Researcher: The target is small ribosomal subunit protein bS20 from Candidatus Uhrbacteria, possibly just one domain of it. The site is a helical surface mixing charged and nonpolar side chains, and the binder is a nanobody.

Target sequence: MPHSLSAAKRLRQTKKRTSRNRMWKGRVKELVKESKKLIALKDAKSPDTVKKALATVDRAVAKGVLHRNTGARLKSRLMKRLNSINKS

Starting nanobody: QVQLVESGGGLVQAGGSLRLSCAASGRTDSINRMGWFRQAPGKERESVAAINLFLDRTHYADSVKGRFTISRDNSKNTVYLQMNSLKPEDTAVYYCAATSGFGRFTERNINYWGQGTQVTVSS

How do they meet?

Modeller: All the structures and binding effects here come from computation, not measurement. Numbering is sequential along each chain, with no antibody scheme.

In the binder's CDR1 loop, N32 and the backbone of D29 hydrogen-bond to target R27, while R33 forms a salt bridge with target E30. In CDR2, N52 hydrogen-bonds to target E30, F54 lies against target R27, and L55 covers target E30, L31 and E34. Binder D56 and R57 pair with target K52 and E34, respectively. In CDR3, F102 rests across target M23, G26, R27 and E30.

Researcher: With that design as the reference, will D29->R and L55->F let the binder engage the target more strongly?

Modeller: No, less strongly, by prediction. The mutant has no reliable pose, so its contacts are unknown. Arginine may be repelled by target R27, and phenylalanine may fit poorly where leucine meets the target helix, but the effects cannot be separated.

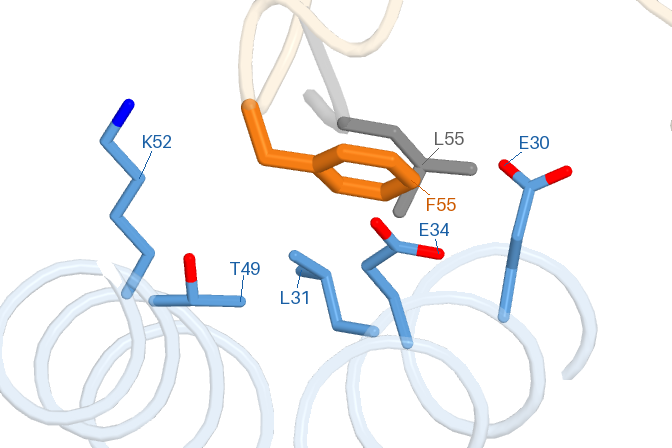
L55->F near target E30, L31, E34, T49 and K52, with the old side chain gray, the new one orange and target residues blue. Dashes in these pictures mark polar contacts in a single prediction; the text follows the consensus of the predictions, so the two can differ.

Researcher: Is the N32->D mutant expected to keep, gain or lose binding?

Modeller: It is likely to lose binding. Binder N32 hydrogen-bonds to target R27, and although aspartate could in principle form a salt bridge there, no dependable pose emerges. I infer that the neutral amide, which can donate hydrogen bonds as well as accept them, suits this spot better.

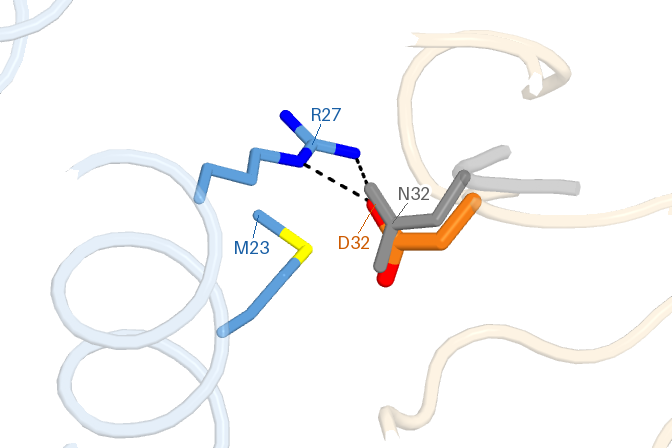
N32->D beside target M23 and R27.

Researcher: Do N52->S and S100->P hurt binding?

Modeller: Yes, they are predicted to hurt it, and the binder's placement becomes uncertain. Serine may be too short to reproduce the asparagine's hydrogen bond to target E30. Binder S100, in CDR3, has no steady target contact, though proline could affect the loop's shape.

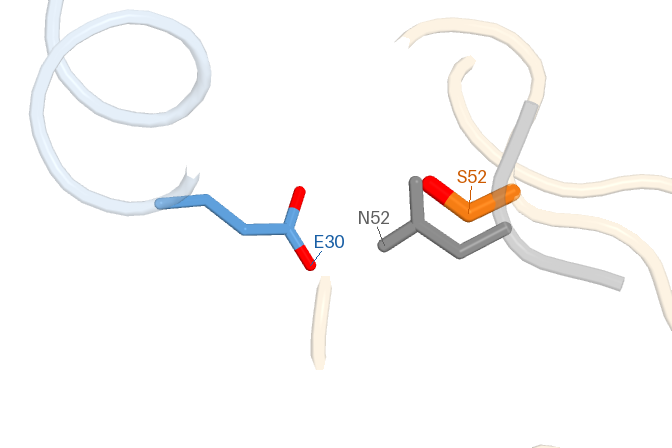
N52->S beside target E30.

Researcher: Does the mutant with D29->I and L55->I still hold onto the target as well as before?

Modeller: Yes, and even better in the prediction, so it becomes the reference. Binder I29 keeps the hydrogen bond to target R27, which runs through the backbone and needs no acidic side chain. Binder I55 stays against target L31 and E34 but leaves E30. Isoleucine's branching may steady either loop, though the contacts do not explain the gain.

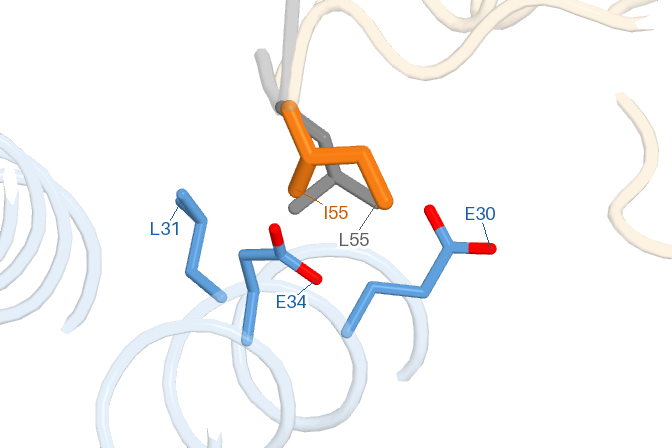
L55->I beside target E30, L31 and E34.

Researcher: Will S30->I and N52->G make the binder engage more strongly?

Modeller: No, far less strongly, according to the model, and without a trustworthy pose. Binder S30 only grazes target M23 and R27, where isoleucine adds bulk. Glycine removes the side chain that bonds to target E30 and may loosen CDR2. Either could contribute.

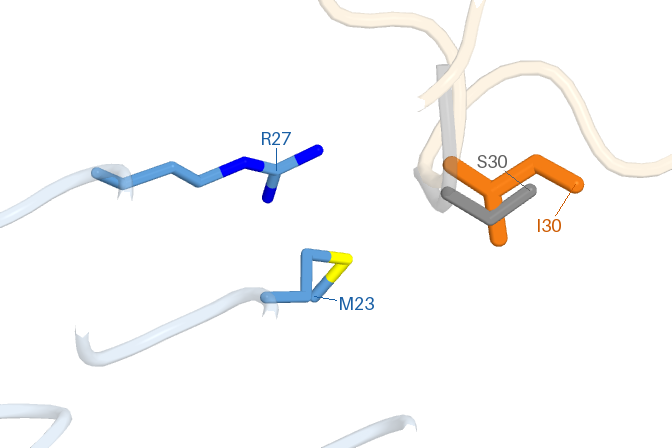
S30->I beside target M23 and R27.

Researcher: Should S30->N, R57->L and F102->L together keep, gain or lose binding?

Modeller: They are expected to lose binding. Binder N30 remains peripheral, L57 trades the salt bridge for packing against target E34 and L38, and L102 reaches target G26 and E30 but no longer M23 or R27.

The pose also shifts: binder F54 gains target L31, binder I55 moves off target E34 and meets T49 and K52, and binder N52 loses its bond to target E30. The new packing apparently fails to repay these losses.

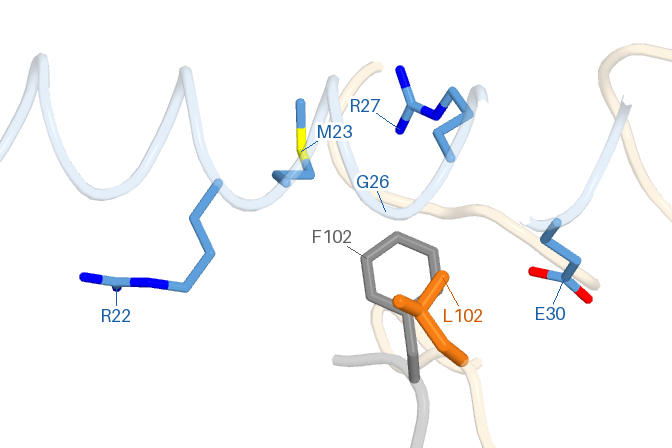
F102->L near target R22, M23, G26, R27 and E30.

Researcher: Does combining I29->L, I55->F and F102->L hurt binding?

Modeller: Yes, predicted binding falls sharply, and no clear pose remains. The mutant puts a ring where binder I55 meets target L31 and E34, and removes the ring lying over target G26. All three substitutions stay hydrophobic, which suggests that shape matters here.

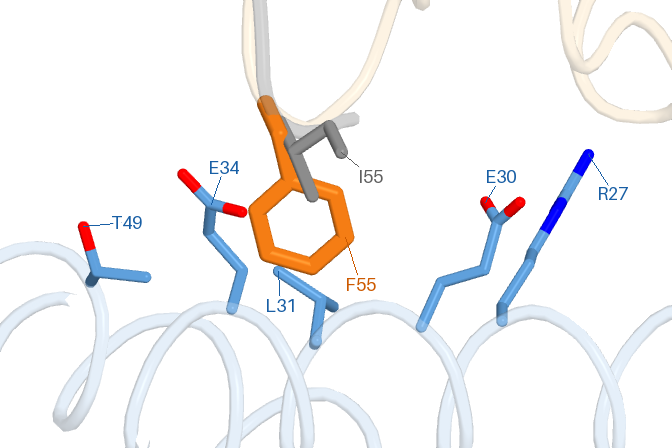
I55->F laid onto the reference pose, with target R27, E30, L31, E34 and T49.

Researcher: With I55->Y and R57->E, does the binder hold on as well as before?

Modeller: No, it is modelled to hold on far less well, with its position unresolved. Glutamate replaces the salt bridge partner of target E34 with a like charge, even if nearby target K37 might welcome it. Tyrosine may also crowd the space beside target L31.

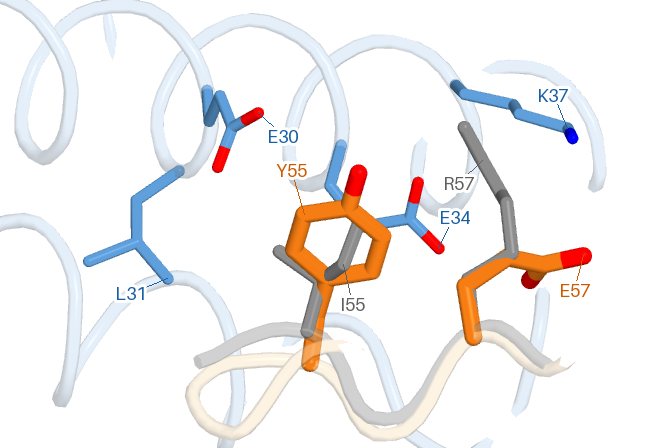
I55->Y and R57->E laid onto the reference pose, with target E30, L31, E34 and K37.

Researcher: Will I29->D, I31->T and T99->E strengthen engagement?

Modeller: No, the computed engagement is weaker. Binder D29 keeps the backbone bond to target R27, T31 loses the isoleucine's faint touch on that arginine, and position 99 has no steady contact before or after. Binder F102 also slips off target M23, perhaps through an indirect change in the loops.

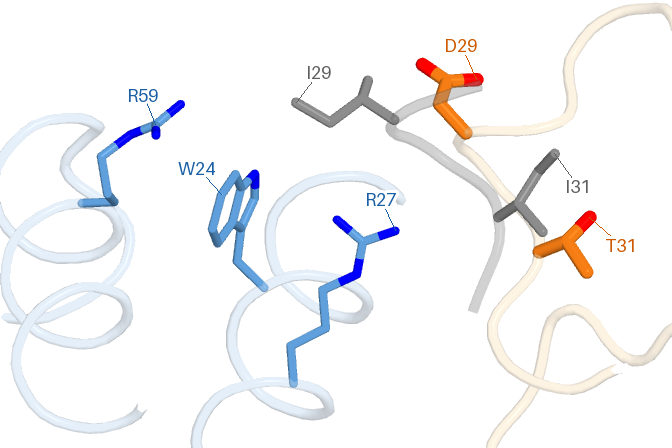
I29->D and I31->T near target W24, R27 and R59.

Researcher: Is S30->A expected to keep, gain or lose binding?

Modeller: It is likely to keep it, and the reference stays unchanged. Alanine brushes target M23 and R27 as lightly as serine does, so the hydroxyl seems to contribute little.

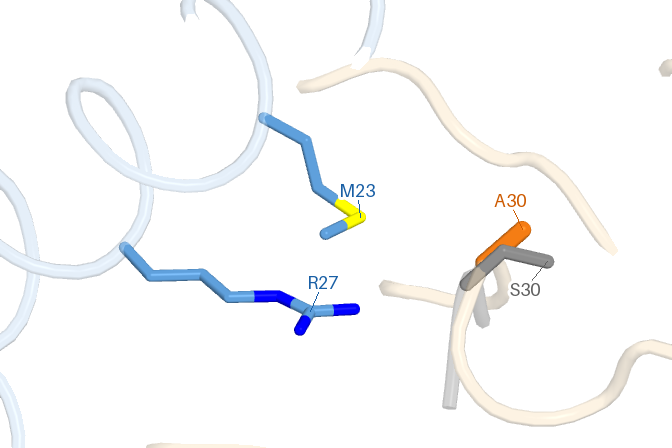
S30->A beside target M23 and R27.

Researcher: Do F54->P, R57->A and F102->M hurt binding?

Modeller: Yes, severely in the prediction, which offers no credible pose. In the reference, binder F54 lies against target R27 and makes a backbone hydrogen bond to target K52, an arrangement proline could distort. Alanine cannot pair with target E34, and methionine lacks the flat face that binder F102 presents to the helix.

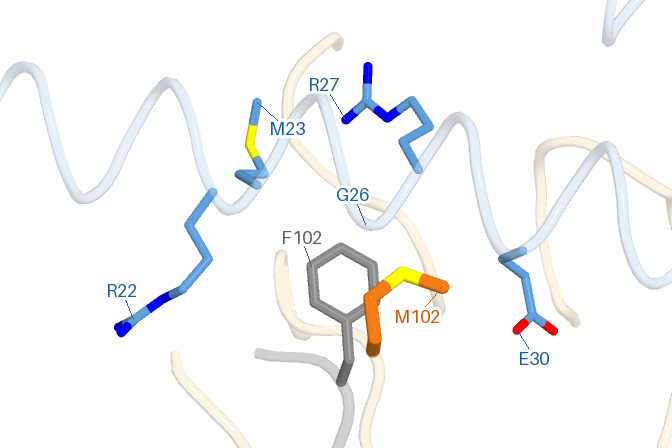
F102->M near target R22, M23, G26, R27 and E30.

Researcher: Does the mutant with S30->P, F54->Y and F102->L hold on as well as the reference?

Modeller: No, its predicted hold is much weaker, and its contacts are uncertain. Proline constrains CDR1, tyrosine adds a hydroxyl to the ring beside target R27, and leucine offers less surface to the target stretch from M23 to E30. No single cause can be picked out.

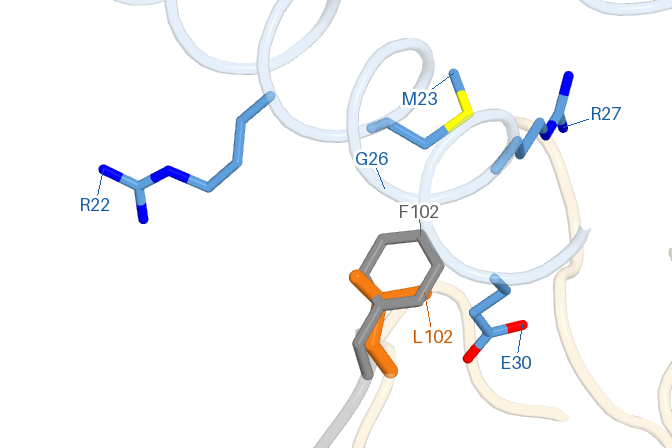
F102->L with target R22, M23, G26, R27 and E30.

Researcher: Will L53->T, R57->F and F102->I let it engage more strongly?

Modeller: No, far less strongly as modelled, with no settled pose. Binder L53 only skims target K52, so the likelier costs are removing the charge that pairs with target E34 and the ring over target G26. Glycine leaves a shallow opening on a helix, which a flat ring can cover well.

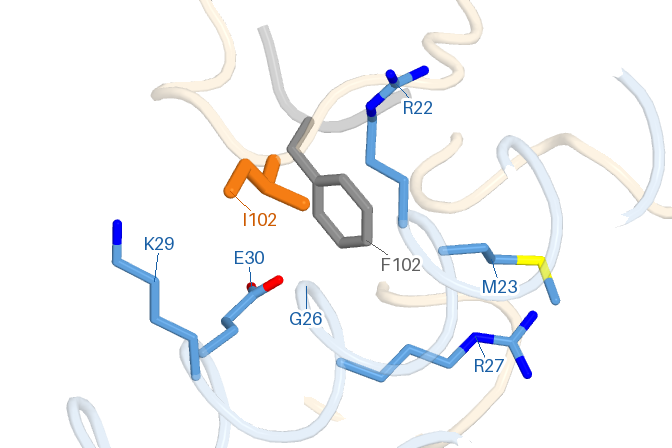
F102->I near target R22, M23, G26, R27, K29 and E30.

Researcher: Would I29->R with F102->L keep, gain or lose binding?

Modeller: It is expected to lose binding, and cannot be placed reliably. Arginine brings positive charge to a position whose backbone bonds to target R27, while leucine may cover the helix less fully than phenylalanine.

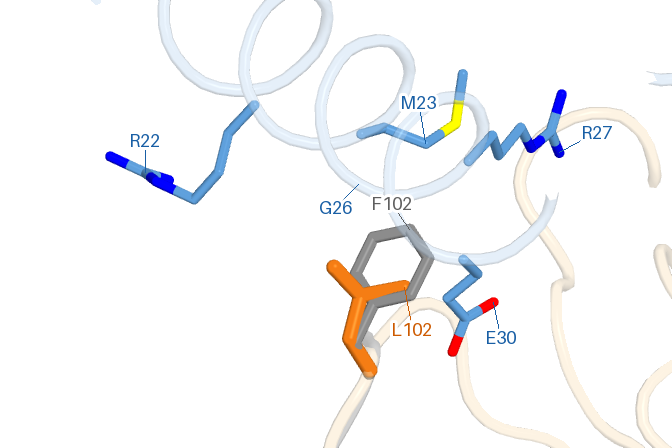
F102->L beside target R22, M23, G26, R27 and E30.

Researcher: Do I55->F, N109->D and N111->D hurt binding?

Modeller: Yes, the computed loss is large, and the pose is in doubt. Neither CDR3 asparagine steadily touches the target, so suspicion falls on the ring introduced beside target L31 and E34. The added negative charges could also disturb CDR3.

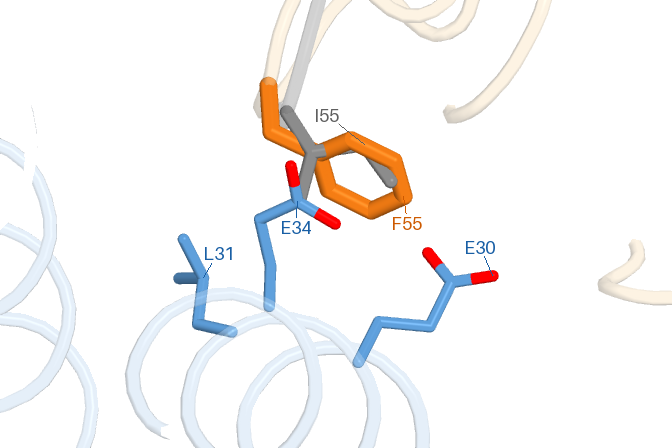
I55->F laid onto the reference pose, with target E30, L31 and E34.

Researcher: Does the F54->L mutant still hold on as well as before?

Modeller: Yes, and even better by prediction, making it the new reference. Binder L54 keeps both the packing against target R27 and the backbone bond to target K52, and now reaches target E30 and L31 too. The smaller, branched side chain seems to nestle against the helix better than the ring.

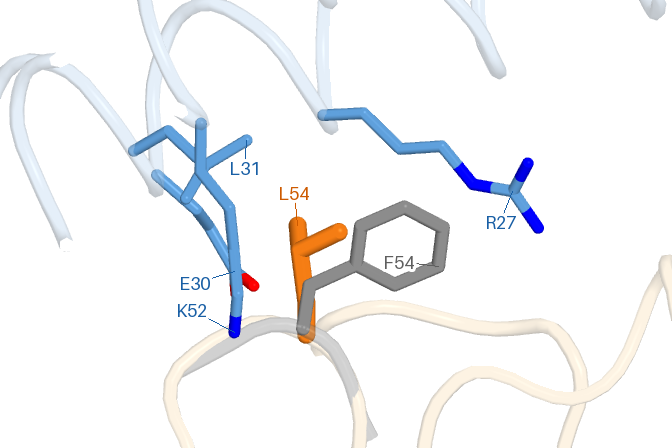
F54->L near target R27, E30, L31 and K52.

Researcher: Will S30->A, L54->N and S100->P let the binder engage more strongly?

Modeller: Yes, more strongly in the model, and all three enter the reference. Binder N54 still lies against target R27 and L31, and hydrogen-bonds to target E30 and the backbone of R27, though the bond to target K52 goes. Binder I55 gains contact with target E30, while binder A30 stays marginal and P100 makes no steady contact.

The amide's new bonds are a plausible cause, but proline might also stiffen CDR3 usefully, so the credit belongs to the set.

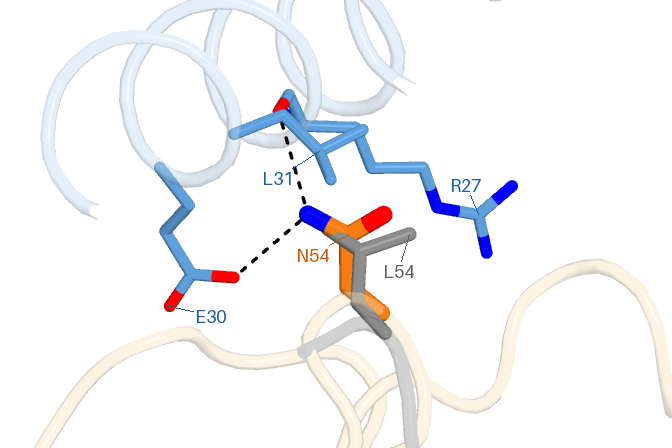
L54->N beside target R27, E30 and L31.

Researcher: Is I55->F alone expected to keep, gain or lose binding?

Modeller: It is likely to lose a great deal. Phenylalanine touches target E30, L31 and E34 just as isoleucine does, but neighbouring binder N54 loses its bond to the backbone of target R27. I infer that the ring is too bulky for CDR2 to sit closely, which fits the other mutants with an aromatic residue here.

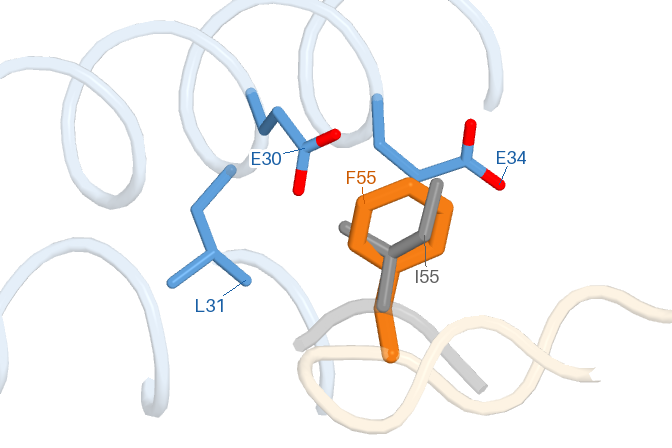
I55->F beside target E30, L31 and E34.

Researcher: With I29->W, I55->V and F102->Y, does the binder hold on as well as before?

Modeller: No, it is predicted to hold on far less well. Binder W29 keeps the backbone bond to target R27 and adds packing against target M23, and binder V55 touches the same residues as isoleucine. Binder Y102 stays over target G26, exchanges packing on target R27 for E30, and hydrogen-bonds to the target backbone at M23 and R27. These contacts do not account for the loss.

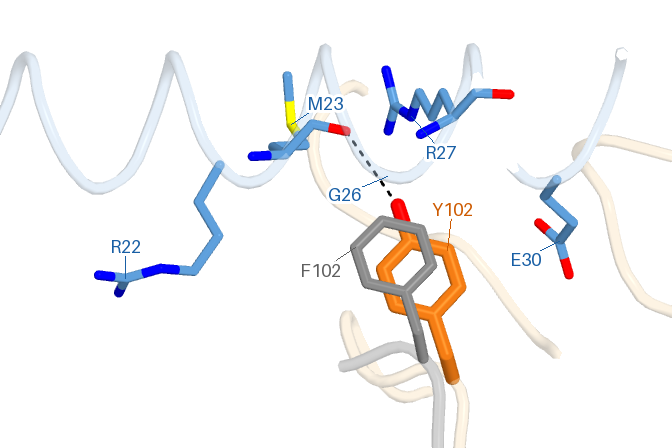
F102->Y near target R22, M23, G26, R27 and E30.

Researcher: Which design comes out best overall?

Modeller: The one carrying D29->I, S30->A, F54->N, L55->I and S100->P relative to the start. Its predicted binding is far better than the starting nanobody's, with moderate confidence in the interface.

Final sequence: QVQLVESGGGLVQAGGSLRLSCAASGRTIAINRMGWFRQAPGKERESVAAINLNIDRTHYADSVKGRFTISRDNSKNTVYLQMNSLKPEDTAVYYCAATPGFGRFTERNINYWGQGTQVTVSS

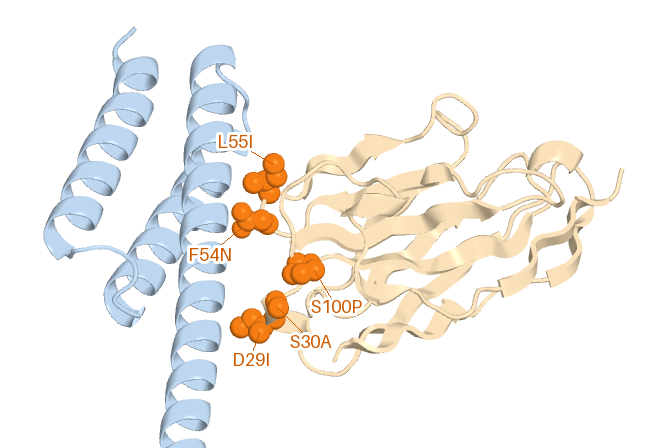
The final complex, with the target pale blue, the binder pale orange and side chains that differ from the start as orange spheres.

Researcher: What does this target want from a binder?

Modeller: The predictions favor polar partners for its charged residues, arranged around compact packing. Target R27 takes hydrogen bonds from binder N32 and the backbone of I29, target E30 pairs with binder R33 and N52, and target E34 and K52 form salt bridges with binder R57 and D56. The case for R33 and D56 rests on contacts alone.

On the binder, they favor leucine over phenylalanine at 54, or better still asparagine in company with A30 and P100. They also favor isoleucine at 29 and 55, a small residue at 30, and phenylalanine at 102 over target G26.

They disfavor aromatic rings at binder position 55 and aspartate at 32. Every mutant replacing binder N52, R57 or F102 also fares worse, though always alongside other substitutions, so the cautious choice is to keep them.